Student: A phenylalanine in a target loop lies against all three binding loops of this nanobody. The target is a VOC domain-containing protein from unclassified Gammaproteobacteria.

Target sequence: MKITHATYLVSDELTARRFLSKVFGFVVIEEGLTVDGKKFLALGAPGGAGVQVQVIETKAQADLSERKRAEGIVDFIVEVTDVYACCKKVVDFGLFVRREPVKAPYGITAIFEDPFGNLWDLVQRSTPERNN

Starting nanobody: DVQLVESGGGVVQPGGSLRLSCVASGYTFSITAIGWYRQAPGKEREKVAHIYGIGFTDYADSAKGRFTISRDESKNTVYLQMNSLRPEDTAAYYCRAGFKGSFSSYWGQGTLVTVSS

Predicted structure:
């Protein structure tokens, strides 16, 4: 068993596609219609796991999204090869870095705010040779 | 030092209009992100409007159709045109900016908007 997609709740699909493509290089990995005729769209790394983009349709979904932002809940943790390079893409896209890159025991980490106010945690893991 | 200076706040009656300005100085790189936030007494600061580096804008639901964010890149100035103001819009309004080549973002000191009869 494996988790293939996580839900990504957004207010605008086009903005979500632009953000995921420009910052992460994500591509469409799956799309179509559900049994109920609703759109299904997932973006991710080629051959990898991804996020299922879900556009807010109800007041309850909008309220949930706003509450998550107000509580500072991180939506996703993404392993990247270079946290500084990813943060540069975040800034060039026009987004804010919430917590600048800092060293931690497990590597280098940063937090940024996406177009919808969701928080993303970036992690560049340590290599064994970094003990000295 | 990067500084953001807001202006244009004041007291207006319900239904009135104000235009807020935010002037950025003390930096060597272009603005890549800018937004307006507000904080009413006893509440958390909330986003009102944002301009992305690629030119898209985004608004809080409470501001859509009434507020317009715009930018004059030649003057490093961002505006918030606020129309059809309501008592619920009473808050301190802050601009926030990010710059190319920096991971830091900066806040202004705020400008007070009071909407009352």
């Amino acid at each position: 068993m494996k988790i293939t997609h996580a839900t990504y709740l957004v207010s605008d699909e086009l903005t979500a596609r632009r953000f995921l493509s420009k910052v992460f290089g994500f591509v469409v990995i799956e799309e179509g219609l559900t049994v109920d005729g609703k759109k299904f769209l997932a973006l991710g790394a080629p051959g990898g796991a991804g996020v299922q983009v879900q556009v807010i349709e109800t007041k309850a979904q909008a309220d949930l999204s706003e509450r998550k932002r107000a509580e500072g809940i991180v939506d996703f943790i993404v392993e990247v090869t270079d946290v500084y390079a990813c943060c540069k893409k975040v800034v060039d896209f026009g987004l804010f870095v919430r917590r600048e890159p800092v060293k931690a025991p497990y590597g280098i980490t940063a937090i940024f705010e996406d177009p919808f106010g969701n928080l993303w945690d970036l992690v560049q893991r340590s290599t064994p040779e970094r003990n000295n | 030092d990067v500084q953001l200076v807001e202006s244009g706040g004041g007291v207006v009656q319900p239904g009135g209009s104000l235009r807020l300005s935010c002037v950025a100085s003390g930096y060597t790189f272009s603005i890549t992100a800018i937004g307006w936030y507000r904080q009413a007494p006893g509440k958390e600061r909330e986003k009102v409007a944002h301009i992305y580096g690629i030119g898209f804008t985004d608004y809080a639901d409470s501001a859509k159709g009434r507020f317009t964010i715009s930018r004059d890149e030649s003057k490093n100035t961002v505006y918030l045109q606020m129309n059809s103001l309501r008592p619920e819009d009473t808050a301190a309004y802050y601009c926030r900016a990010g710059f190319k080549g920096s991971f830091s973002s900066y806040w202004g000191q705020g400008t007070l908007v009071t909407v009352s009869s």

Tutor: That is target F96, numbering sequentially along each chain. Every structure and binding effect here is computed, not measured.

Student: Binder F56 in CDR2 rests against target R18, and binder S104 in CDR3 hydrogen-bonds to target E100. What do F56->Y and S104->G do together?

Tutor: The variant is a far poorer predicted binder, with no reliable placement on the target. The added hydroxyl may fit badly, or glycine may loosen CDR3, but the effects are inseparable.

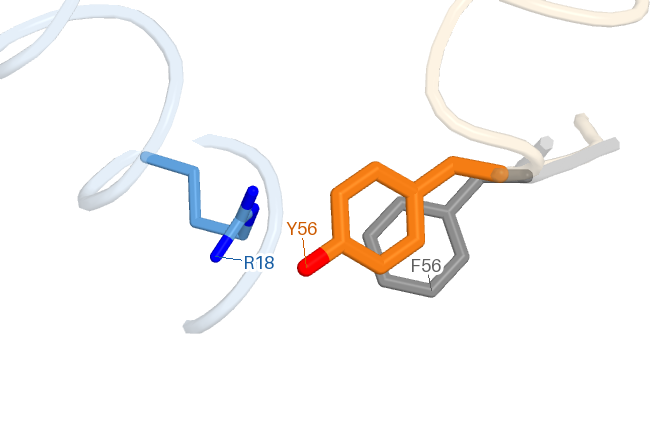
F56->Y near target R18, with the old side chain gray, the new one orange and target residues blue. Dashes in these pictures mark polar contacts in a single prediction; the discussion ignores those that don't recur across predictions.

Student: Next are T32->Q in CDR1 and Y52->L in CDR2. Threonine touches target V91, tyrosine touches target L95 and P115, and each makes a backbone hydrogen bond, to V91 and P115 respectively.

Tutor: This pair underperforms in silico. Glutamine moves its bond to the target's D92 backbone, while leucine touches target F93 and P115 without hydrogen bonding. Either change could be responsible.

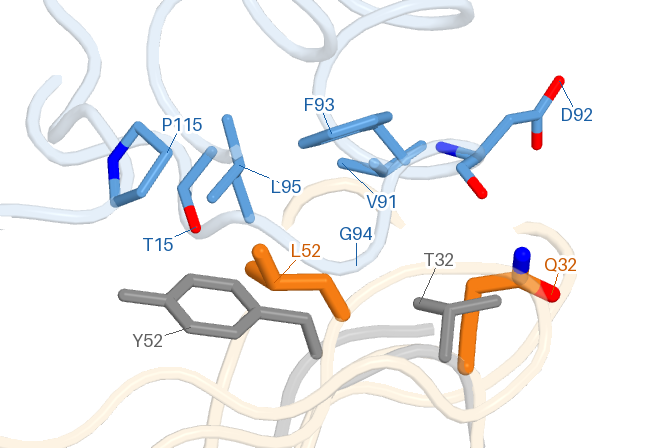
T32->Q and Y52->L near target V91, D92, F93 and P115.

Student: In CDR3, R96 lies against target F96 and forms a salt bridge with target E113, while G98 grazes F96. What about R96->K with G98->F?

Tutor: Predicted binding is much poorer, and no dependable pose emerges. Lysine keeps the charge but lacks arginine's flat tip, and the new ring may crowd the site. Neither swap is isolated.

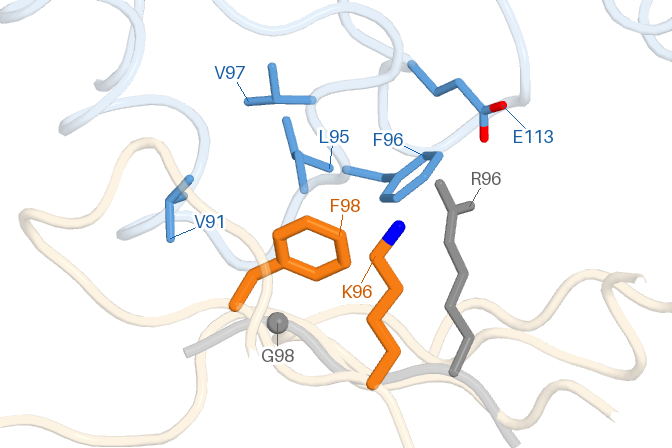
R96->K and G98->F near target F96 and E113.

Student: And S104->A alone, at the serine bonded to target E100?

Tutor: It performs about like the parent sequence in silico. Alanine hardly reaches E100, so that hydrogen bond seems dispensable.

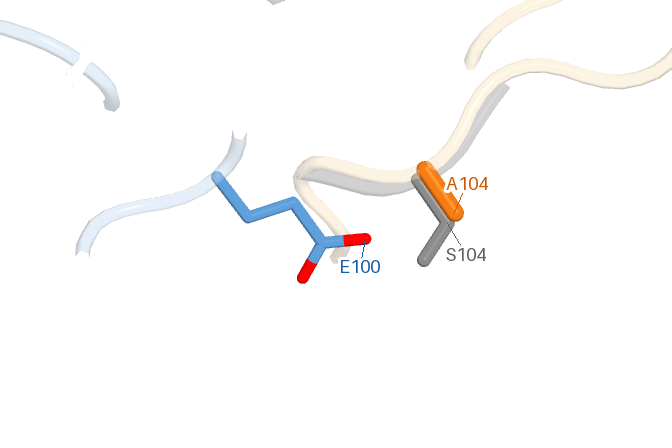
S104->A beside target E100.

Student: In CDR2, G53 shares a backbone hydrogen bond with target F93, and I54 brushes target R18 and F93. How do G53->N and I54->L fare?

Tutor: They give a better predicted binder, which becomes the parent sequence. Asparagine keeps the F93 bond, contacts target D92 and bonds to its backbone. Leucine just grazes target K22, and binder F56 gains contact with F93. The extra polar anchor may help, though the swaps share the credit.

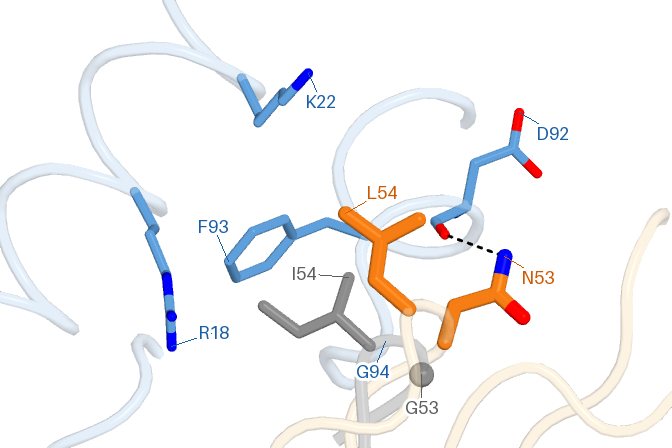
G53->N and I54->L near target R18, K22, D92 and F93.

Student: What does R96->L do, where arginine meets target F96 and E113?

Tutor: It underperforms in silico. Leucine still touches F96, but the salt bridge disappears and the nanobody shifts. Binder Y37 bonds to E113 instead, while binder Y52 leaves target F93 and L95. Hydrophobic contact apparently cannot replace the charge pair.

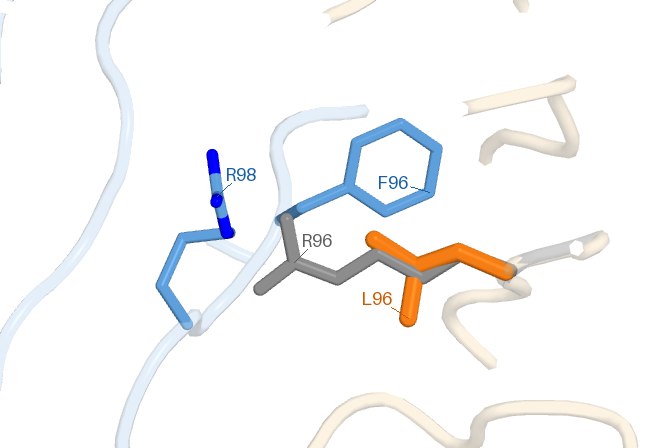
R96->L near target F96 and R98, with the old binder laid onto the new pose.

Student: Binder F99 in CDR3 only skims target V91. What about F99->L?

Tutor: The result is a poorer predicted binder. Leucine skims V91 too, so the contacts leave this unexplained.

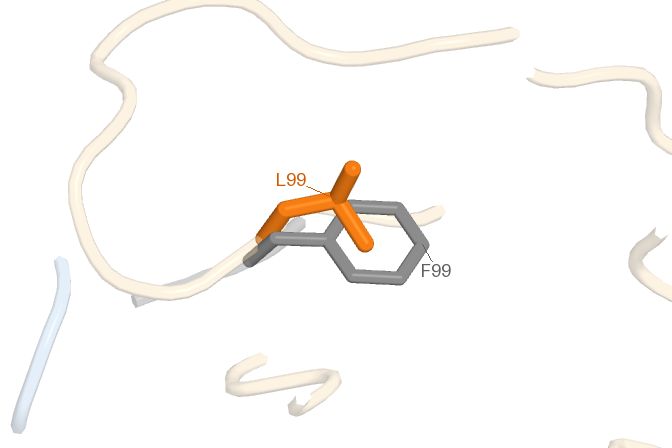
F99->L, with no target residue close enough to draw.

Student: Binder S102, in the same loop, also scarcely meets target V91. And S102->V?

Tutor: The prediction is essentially unchanged. Valine stays just as peripheral, probably with little to grip.

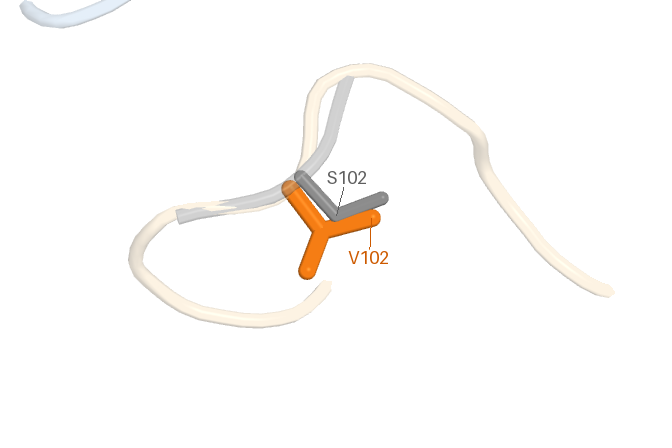
S102->V, with no target residue near enough to show.

Student: How about R96->G, at the arginine spanning target F96 and E113?

Tutor: Glycine makes a poorer predicted binder. It loses the salt bridge and nearly all contact with F96. The pose moves, bringing binder Y37 against both target residues and breaking binder H50's bond to the target's G94 backbone. Arginine likely helps position the nanobody.

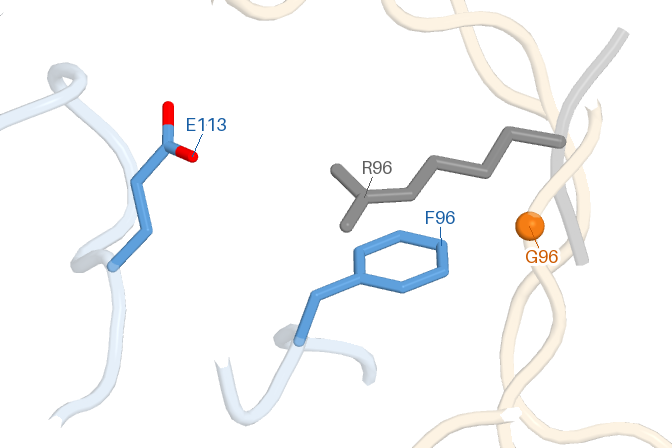
R96->G near target F96 and E113.

Student: Binder F103 in CDR3 nestles among target Y84, C87, V97, E100 and P101. What happens with F103->L?

Tutor: It underperforms by a wide margin in silico. Leucine loses V97, while binder N53 and F56 lose packing against target D92 and F93. A smaller, branched side chain probably fills this pocket poorly.

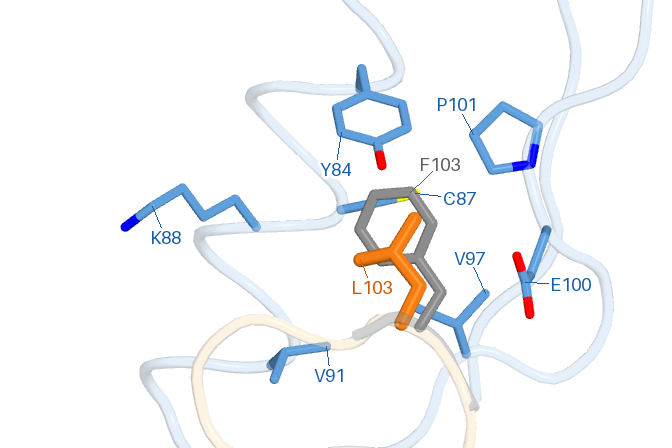
F103->L among target Y84, C87, V97, E100 and P101.

Student: And F103->Y, in that same pocket?

Tutor: Tyrosine is a poorer predicted binder than the parent sequence. It keeps target C87, E100 and P101 but loses Y84 and V97. Its hydroxyl may keep the ring from seating properly.

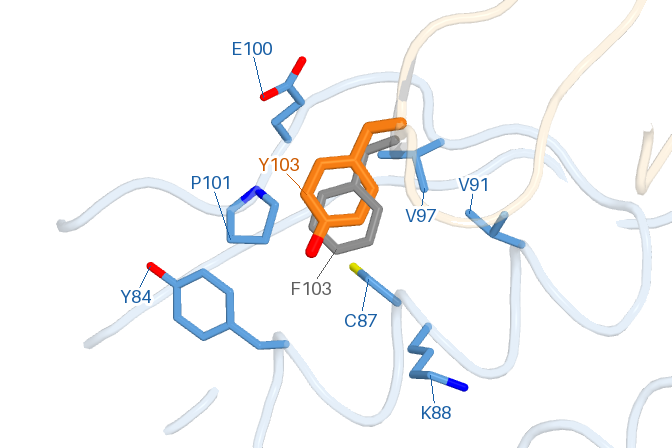
F103->Y among target Y84, C87, V97, E100 and P101.

Student: Binder N53 bonds to the backbone at target D92 and F93, and binder F99 skims target V91. What of N53->F with F99->D?

Tutor: Together they make a far poorer predicted binder, without a trustworthy pose. Phenylalanine cannot supply asparagine's side-chain hydrogen bond, and aspartate might be repelled by D92. Either could matter.

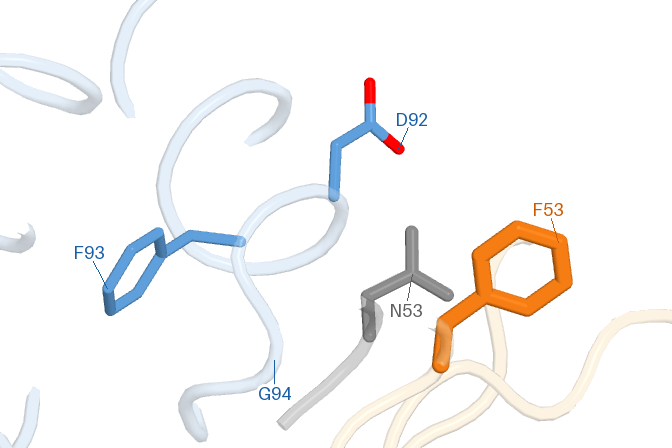
N53->F near target D92, F93 and G94, with the variant laid onto the earlier pose.

Student: Now N53->G with F56->S, where asparagine holds target D92 and F93 and the ring touches target R18 and F93?

Tutor: This variant heavily underperforms in silico and finds no convincing placement. The starting nanobody docks with glycine at 53, which casts suspicion on losing the ring, without proving it.

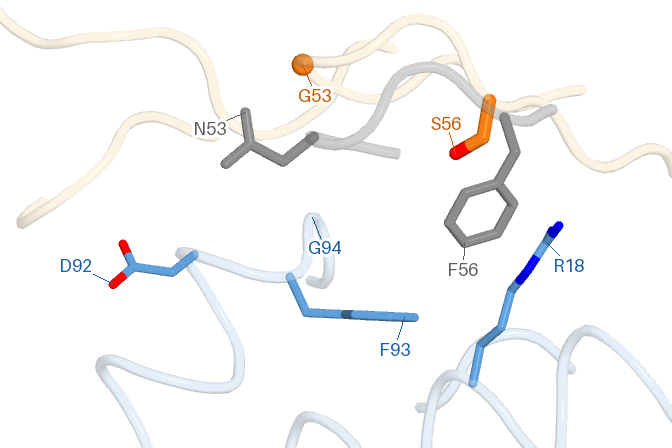
N53->G and F56->S near target R18, D92 and F93, with the variant laid onto the earlier pose.

Student: Binder Y52 now lies against target F93, G94, L95 and P115. What does Y52->A do?

Tutor: It outperforms in silico and becomes the parent sequence. Alanine touches only G94. Binder F56 gains target T15, and framework Y37 bonds to target E113, although binder N53 loses its hold on D92 and F93 and binder E46 approaches the like-charged target E66. Removing bulk may let the nanobody settle differently, with F56 covering L95 and P115.

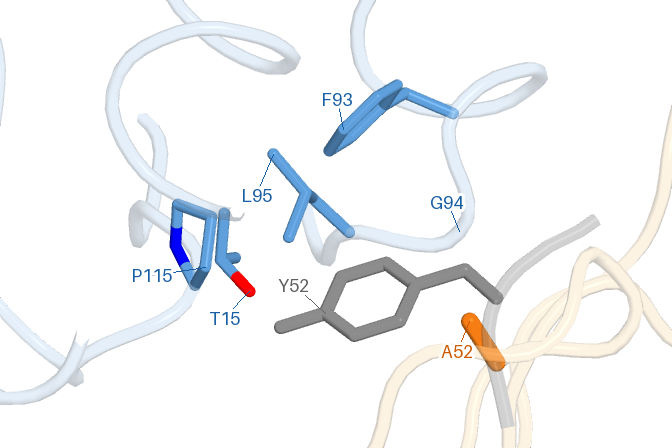
Y52->A near target T15, F93, G94, L95 and P115.

Student: What about F103->W, in the pocket of target Y84, C87, V97, E100 and P101?

Tutor: A poorer predicted binder results. Tryptophan reaches target K88 but loses V97. Around target E113, binder Y37's bond gives way to a salt bridge from binder K47, and binder D58 brings a like charge close. The larger ring may sit too shallowly.

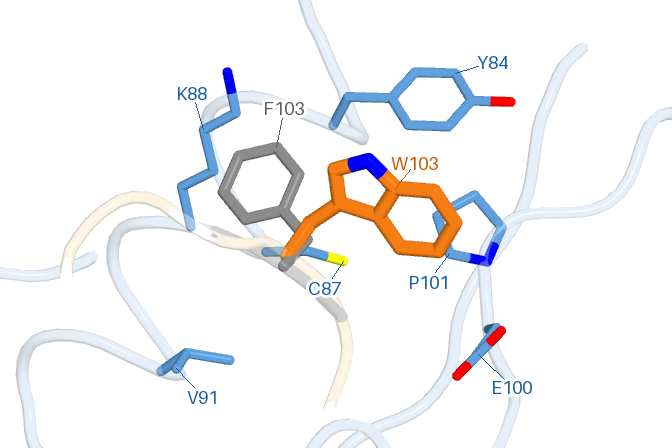
F103->W among target Y84, C87, K88, E100 and P101, with the old binder laid onto the new pose.

Student: And S102->T, at the binder serine that brushes target V91?

Tutor: It is about level in silico. Threonine also just brushes V91, suggesting a tolerant position.

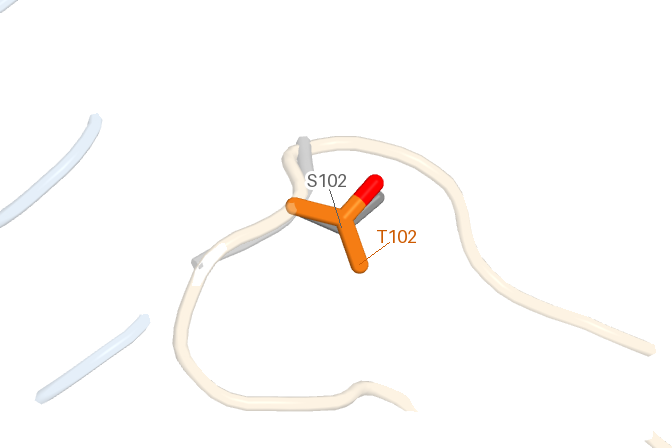
S102->T, with no target residue within drawing range.

Student: Which design is best overall?

Tutor: The one carrying Y52->A, G53->N and I54->L. It is a far better predicted binder than the start, with a moderately confident interface.

Final nanobody: DVQLVESGGGVVQPGGSLRLSCVASGYTFSITAIGWYRQAPGKEREKVAHIANLGFTDYADSAKGRFTISRDESKNTVYLQMNSLRPEDTAAYYCRAGFKGSFSSYWGQGTLVTVSS

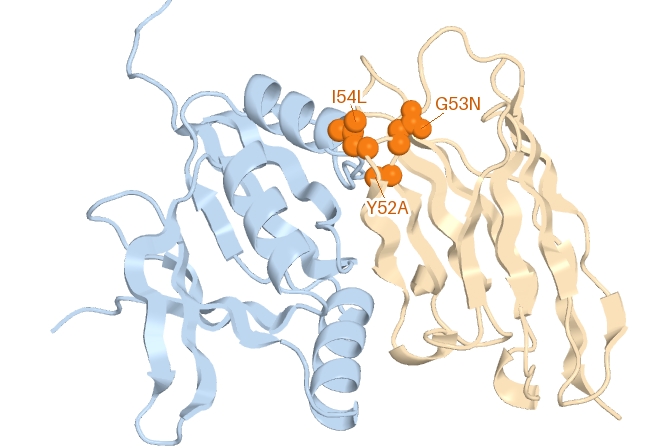
The final complex, with the target pale blue, the binder pale orange and the changed side chains as orange spheres.

Student: So what does this target want from a binder?

Tutor: The predictions favor phenylalanine at binder 103, the only residue tried there that reaches target V97, and arginine at binder 96, spanning target F96 and E113. Binder A33, H50 and S105 also surround F96.

In CDR2 they favor alanine at 52 beside the F56 ring, which covers target T15, F93, L95 and P115, though 56 is never changed alone. N53 and L54 are supported only as a pair. Binder 102 tolerates valine or threonine, and 104 tolerates alanine.

They argue against resizing or hydroxylating binder F103, trading binder R96 for an uncharged residue, or assuming that a light contact such as binder F99 is free to change.